The target was barrier-to-autointegration factor from zebrafish (Danio rerio).

Target sequence: MSSTSQKHKDFVAEPMGEKSVMALAGIGEVLGKRLEEKGFDKAYVVLGQFLVLRKDEELFREWLKDTCGANTKQQGDCYSCLREWCDSFL

Starting minibinder sequence: SRAFDEAVYRVVMAAIGALSGTLRALEEGDEADTEASLELQEIYREAIAYVEDVAEEIERRLAQ

Predicted complex (target, then binder):
């Protein structure tokens, strides 16, 4: 059984604007800094990659792991966060 | 709401900008003419077109 974090709820409650990549559920300071080092400093940059992958869960989880070393839980949290944001606003 | 749709449109356009920057980096990189890079460049071109369609749909919502 999974639960939705407050970070997830906060992120999906409104358009993401210019929020940091660290605002995404599953992305804390360590993963966030790694993403920033590769040019993914804003949540909308990661959204761009998510859309490149056509919101495919397996591909996005693999990309996140390869890019910043996210573990299985972090991958799922970030995927669910972006997917729900897209479902709500796109 | 219209305010949310306007904010979402800006987010999608910003995402297109980021993707376009990545594509340009690929085109100008030292390995730009390798098979791997050329395939990735095409993936990004197709993705940008896809995300532009997303932006157009939001624009149609705003026009209503």
């Amino acid at each position: 059984m999974s639960s939705t974090s407050q970070k997830h709820k906060d992120f999906v409650a409104e358009p993401m604007g210019e929020k940091s990549v660290m605002a995404l559920a599953g992305i804390g300071e360590v993963l966030g800094k790694r993403l920033e080092e590769k040019g993914f400093d804003k949540a909308y940059v990661v959204l761009g990659q998510f859309l490149v992958l056509r919101k495919d869960e397996e591909l996005f989880r693999e990309w996140l792991k390869d890019t910043c070393g996210a573990n299985t839980k972090q991958q799922g949290d970030c995927y669910s966060c972006l997917r729900e944001w897209c479902d709500s606003f796109l | 709401s219209r305010a949310f749709d306007e904010a979402v449109y800006r987010v999608v356009m910003a995402a297109i900008g980021a993707l376009s920057g990545t594509l340009r980096a690929l085109e100008e990189g030292d390995e730009a003419d390798t098979e791997a890079s050329l395939e990735l460049q095409e993936i990004y071109r197709e993705a940008i077109a896809y995300v532009e369609d997303v932006a157009e749909e939001i624009e149609r919502r705003l026009a209503q």

Every structure and outcome described here came from a computer prediction, and none was measured.

## Candidate 1: arginine at position 4

Changing phenylalanine 4 to arginine, in the binder's first helix, was computed to be probably unfavorable. Phe4 had rested against the target's Pro15 and Phe89. Arginine kept Phe89 and hydrogen bonded to the backbone of target Ser88, but it let go of Pro15, and nonpolar contacts disappeared elsewhere. An aromatic ring may have suited this hydrophobic patch better than a charged chain. The starting design was kept.

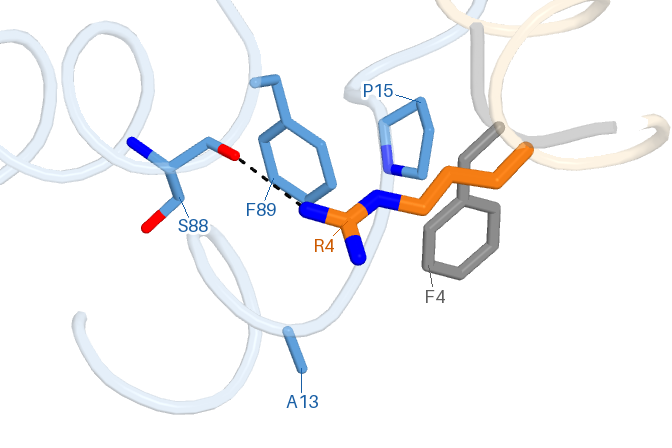
Phenylalanine 4 to arginine, with the old side chain in gray, the new one in orange, and target residues including Pro15, Ser88 and Phe89 in blue. Here and below, any dashes link polar atoms that lie close in one sampled model; the text counts only contacts that most of the models share.

## Candidate 2: positions 4 and 44

Pairing phenylalanine 4 to arginine with tyrosine 44 to histidine made the design far less likely to bind than the start, by the model. In the second helix, the binder's Tyr44 had hydrogen bonded to target Gln49 and leaned on target Val52, whereas the shorter histidine only grazed Gln49. Since arginine alone had looked less costly, histidine probably deepened the loss. Neither replacement was kept.

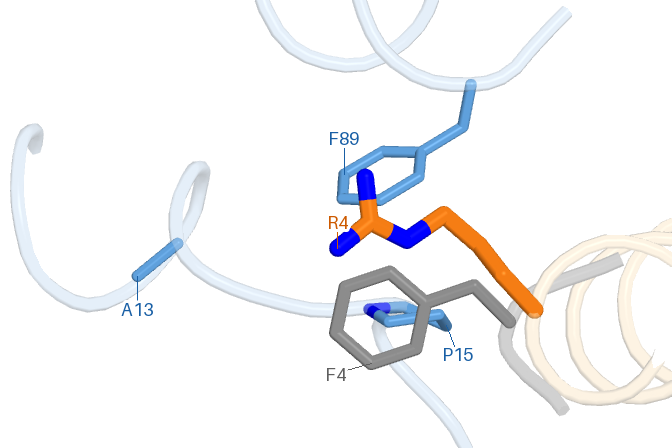
Phenylalanine 4 to arginine in the paired candidate, beside target Ala13, Pro15 and Phe89.

## Candidate 3: leucine at position 14

The calculation was indifferent to alanine 14 to leucine, so the start remained the best design so far. From the first helix, alanine had touched the target's Tyr44, and leucine reached target Glu18 as well. That extra contact brought no evident benefit.

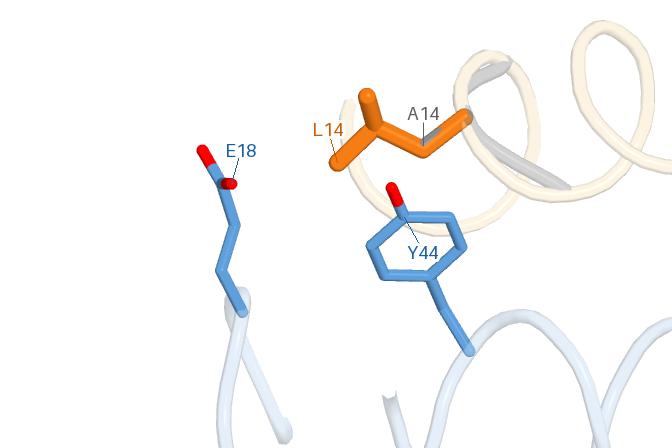
Alanine 14 to leucine, with target Glu18 and Tyr44.

## Candidate 4: methionine at position 14

Alanine 14 to methionine was favored by the calculation and gave a new best design so far. Methionine lay against the target's Glu18 and Tyr44, just as leucine had. Its flexible, unbranched chain may have settled more comfortably there, but the contacts alone did not explain the difference.

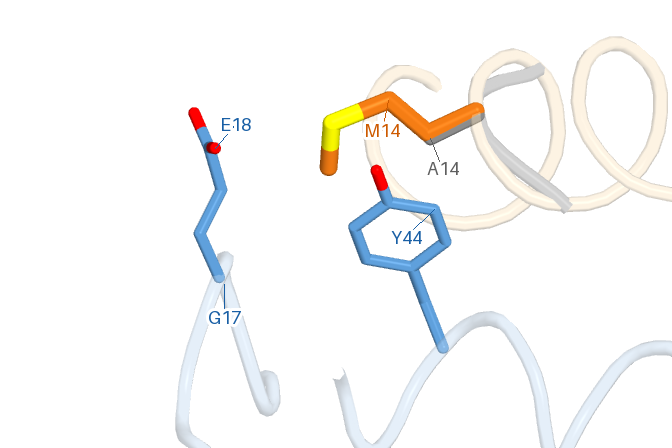
Alanine 14 to methionine, near target Gly17, Glu18 and Tyr44.

## Candidate 5: positions 14 and 43

Together, methionine 14 to leucine and isoleucine 43 to methionine were computed to be slightly favorable, and both were carried forward. Position 14 kept its partners. In the second helix, Met43 settled against target Val52, which isoleucine had only brushed. The binder's Glu46 also gained a salt bridge to target Arg54, and its Ala47 reached target Leu51, although the first helix lost some packing.

This sequence differed from candidate 3 only at position 43 and ranked higher, which pointed to Met43 as the useful replacement, perhaps because it could reach farther across a hydrophobic surface.

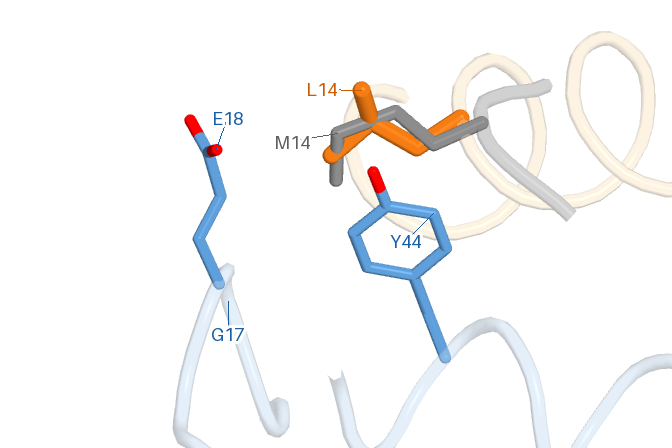
Methionine 14 to leucine, alongside target Gly17, Glu18 and Tyr44.

## Candidate 6: leucine at position 11

The calculation strongly disfavored valine 11 to leucine relative to the best design so far. Val11, in the first helix, had nestled against the target's Met16, Gly17 and Trp85. Leucine kept all of these and added target Tyr44, so no missing contact accounted for the drop. One plausible reading was that the site had little room for a longer side chain.

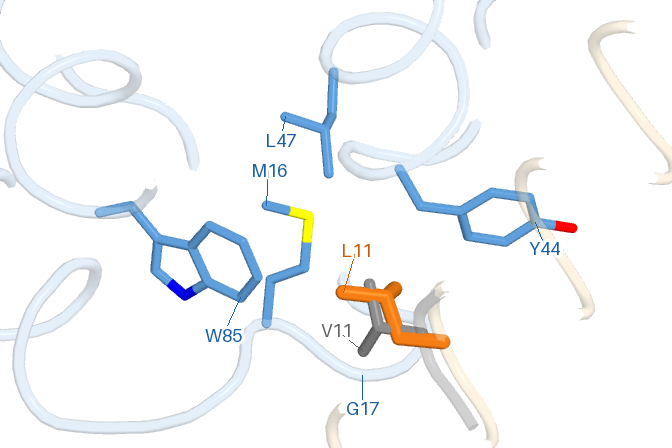
Valine 11 to leucine, among target Met16, Gly17, Tyr44, Leu47 and Trp85.

## Candidate 7: positions 15 and 44

With alanine 15 to isoleucine and tyrosine 44 to arginine, the design was about as likely to bind as before, by the model, and neither was adopted. Ala15, in the first helix, had scarcely reached the target's Tyr44, while isoleucine met both that ring and target Leu47. The binder's new Arg44 stayed against target Val52 but lacked the hydrogen bond to Gln49. A gain may have offset a loss, though neither replacement was tried alone.

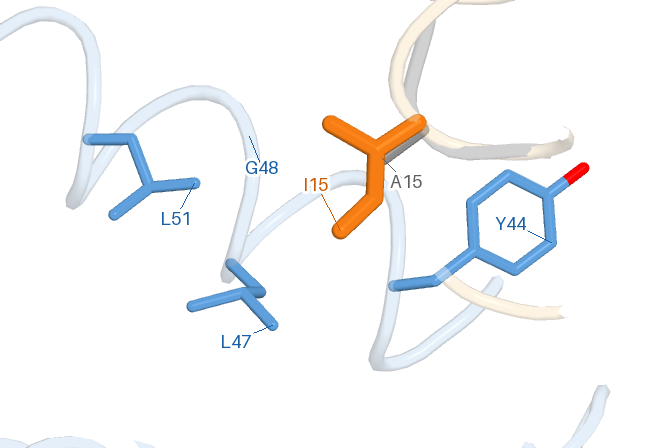
Alanine 15 to isoleucine, facing target Tyr44, Leu47, Gly48 and Leu51.

## Candidate 8: tryptophan at position 8

Valine 8 to tryptophan was computed to be highly unfavorable. This first-helix valine had contacted the target's Pro15 and Phe89. Tryptophan stayed on Phe89 and hydrogen bonded to its backbone, but lost Pro15. New contacts elsewhere, including a salt bridge from binder Arg10 to target Glu18, did not compensate. The bulky ring may have changed how the helix sat on the target.

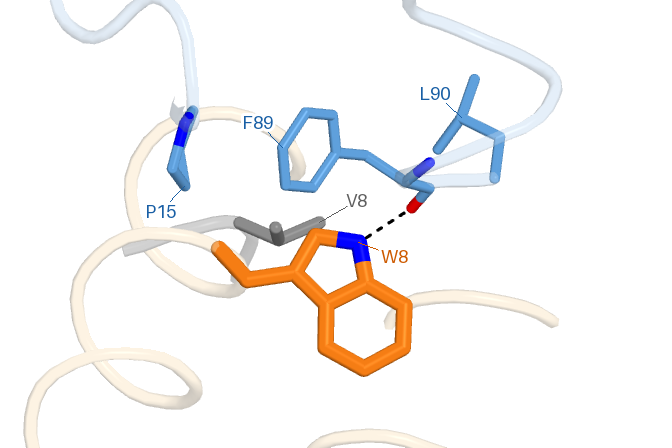
Valine 8 to tryptophan, with target Pro15, Phe89 and Leu90.

## Candidate 9: leucine at position 8

Changing valine 8 to leucine was neither favored nor disfavored by the calculation, and valine stayed. Leucine traded target Pro15 for Trp85 while holding on to Phe89, and the binder's Val11 picked up Pro15. Position 8 could therefore give up Pro15 at little predicted cost, which suggested that tryptophan's trouble had been its size.

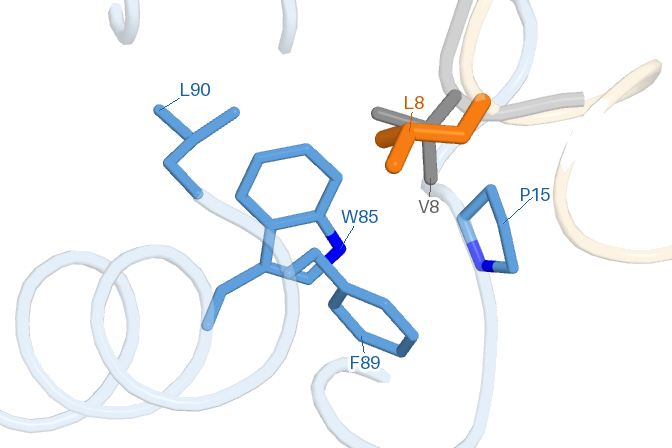
Valine 8 to leucine, beside target Pro15, Trp85, Phe89 and Leu90.

## Candidate 10: aspartate at position 15

Alanine 15 to aspartate was computed to be roughly neutral and was not retained. Aspartate made fuller contact with the target's Tyr44 than alanine had. Elsewhere, binder Arg10 formed a salt bridge with target Glu18, while binder Val11 lost target Trp85. The position appeared to tolerate a small charged side chain without profiting from it.

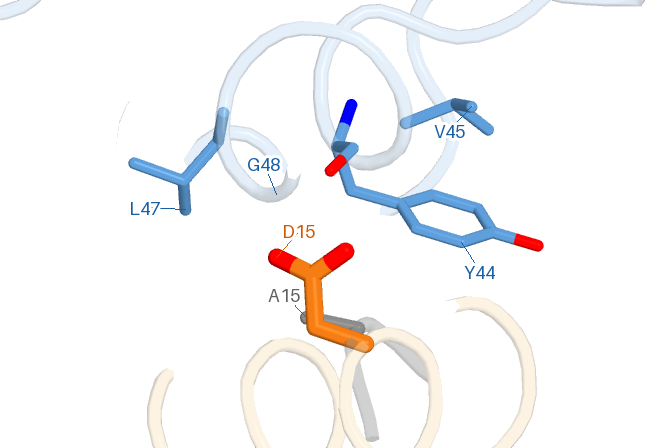
Alanine 15 to aspartate, near target Tyr44, Val45, Leu47 and Gly48.

## Candidate 11: serine at position 11

By the model, valine 11 to serine left the design much less likely to bind. Serine hydrogen bonded to the backbone of target Gly17 and still touched Trp85, but valine's packing against Met16 and Gly17 was gone. The binder's Phe4 also slipped off target Pro15. A small polar group seemed a poor substitute for valine's nonpolar surface, even with a hydrogen bond.

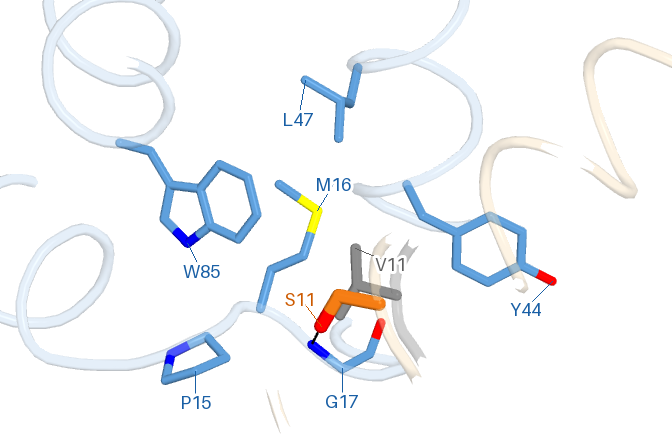
Valine 11 to serine, among target residues including Met16, Gly17 and Trp85.

## Candidate 12: tryptophan at position 15

Alanine 15 to tryptophan was heavily disfavored by the calculation. Where alanine had made almost no contact, tryptophan spread over the target's Tyr44, Leu47, Leu51, Trp85 and Leu90 and hydrogen bonded to the backbone of that tyrosine. However, binder Val11 lost target Trp85, binder Leu19 lost target Gly48, and binder Tyr44 lost its hydrogen bond to target Gln49. The large ring probably acted as a wedge, making its own contacts at the expense of others.

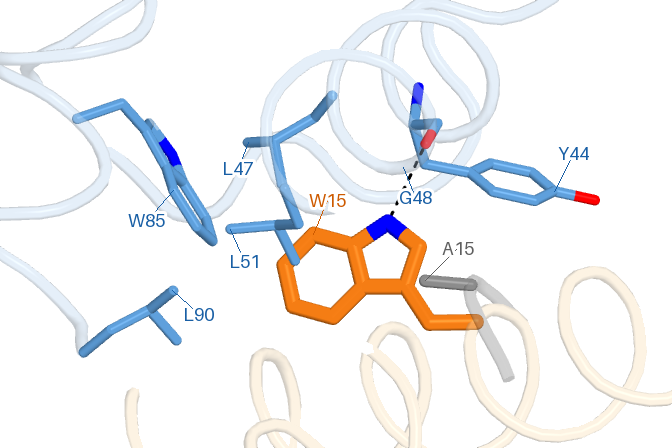
Alanine 15 to tryptophan, with target Tyr44, Leu47, Gly48, Leu51, Trp85 and Leu90.

## Candidate 13: arginine at position 14

Leucine 14 to arginine made no appreciable difference in the calculation, so leucine remained. Arginine preserved the packing against target Glu18 and Tyr44 and added a salt bridge to Glu18. Charged groups must shed some water to pair up, which may explain why the bridge brought no net gain.

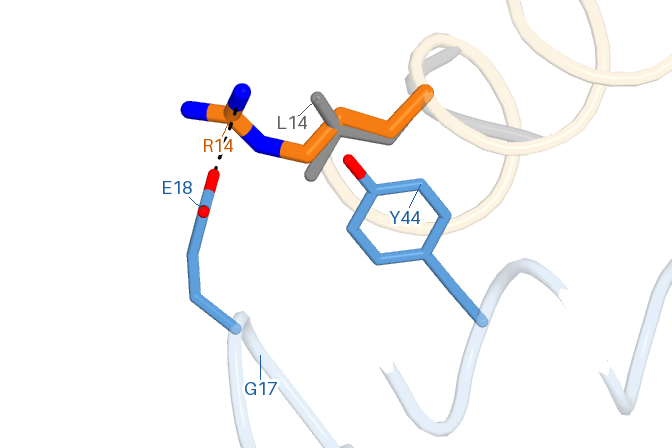
Leucine 14 to arginine, next to target Gly17, Glu18 and Tyr44.

## Candidate 14: phenylalanine at position 11

Valine 11 to phenylalanine was computed to be very unfavorable. The ring kept target Met16 and Trp85 and reached target Tyr44 and Leu47, but it lost Gly17, and the binder's Val8 came away from target Phe89. Taken with leucine and serine, this suggested a site that needed a nonpolar side chain of about valine's size and shape.

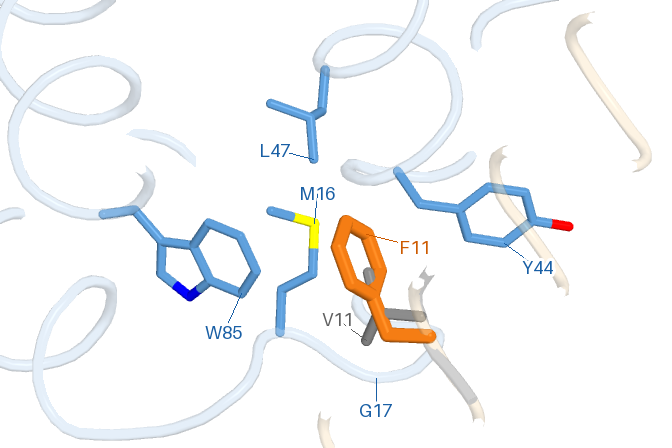
Valine 11 to phenylalanine, amid target Met16, Gly17, Tyr44, Leu47 and Trp85.

## Candidate 15: valine at position 15

Alanine 15 to valine made the candidate slightly more likely to bind than the best design so far, by the model, and it was kept. Valine turned alanine's glancing touch into packing against the target's Tyr44 and Leu47, with no contacts lost elsewhere. It seemed large enough to fill the gap yet small enough to leave its neighbors undisturbed.

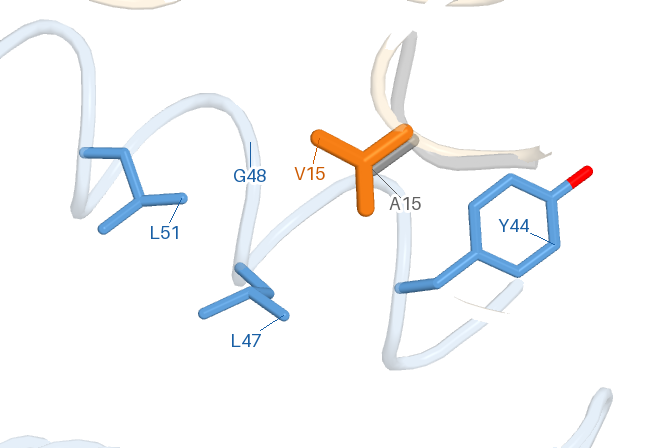
Alanine 15 to valine, opposite target Tyr44, Leu47, Gly48 and Leu51.

## The final design

Candidate 15 ranked best overall, carrying alanine 14 to leucine, alanine 15 to valine and isoleucine 43 to methionine. The calculation favored it by a wide margin over the start, and its interface was predicted with confidence.

Final sequence: SRAFDEAVYRVVMLVIGALSGTLRALEEGDEADTEASLELQEMYREAIAYVEDVAEEIERRLAQ

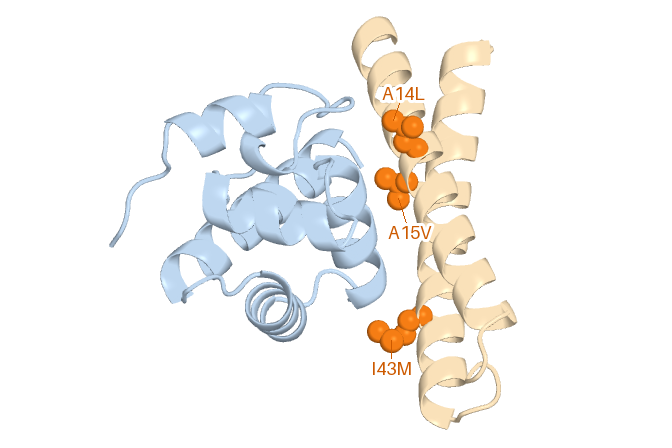
The whole final complex, with the target in pale blue, the binder in pale orange, and side chains that differ from the start as orange spheres.

## What this target wanted from a binder

The predictions favored a mostly hydrophobic face built from two helices. On the first, the binder's Phe4, Ala7 and Val8 covered the patch formed by target Pro15 and Phe89, and Val11 fitted against target Met16, Gly17 and Trp85. Position 11 looked the strictest, since every alternative to valine was strongly disfavored. Position 8 accepted valine or leucine, and position 15 did best with a compact nonpolar side chain against target Tyr44 and Leu47. Position 14 was more permissive, accepting leucine or arginine, with methionine the only replacement there favored on its own.

On the second helix, the predictions favored methionine at position 43 against target Val52, and probably tyrosine at position 44, which reached both Val52 and Gln49. The binder's Ala47 and Tyr50 covered target Leu51, and its Glu46 paired with target Arg54, though these positions were never varied.

The calculations argued against tryptophan at positions 8 and 15, larger or polar side chains at position 11, and probably arginine at position 4 and histidine at position 44. An added hydrogen bond or salt bridge was no guarantee of improvement, and the predicted gains came with nonpolar side chains that appeared to fit the available space.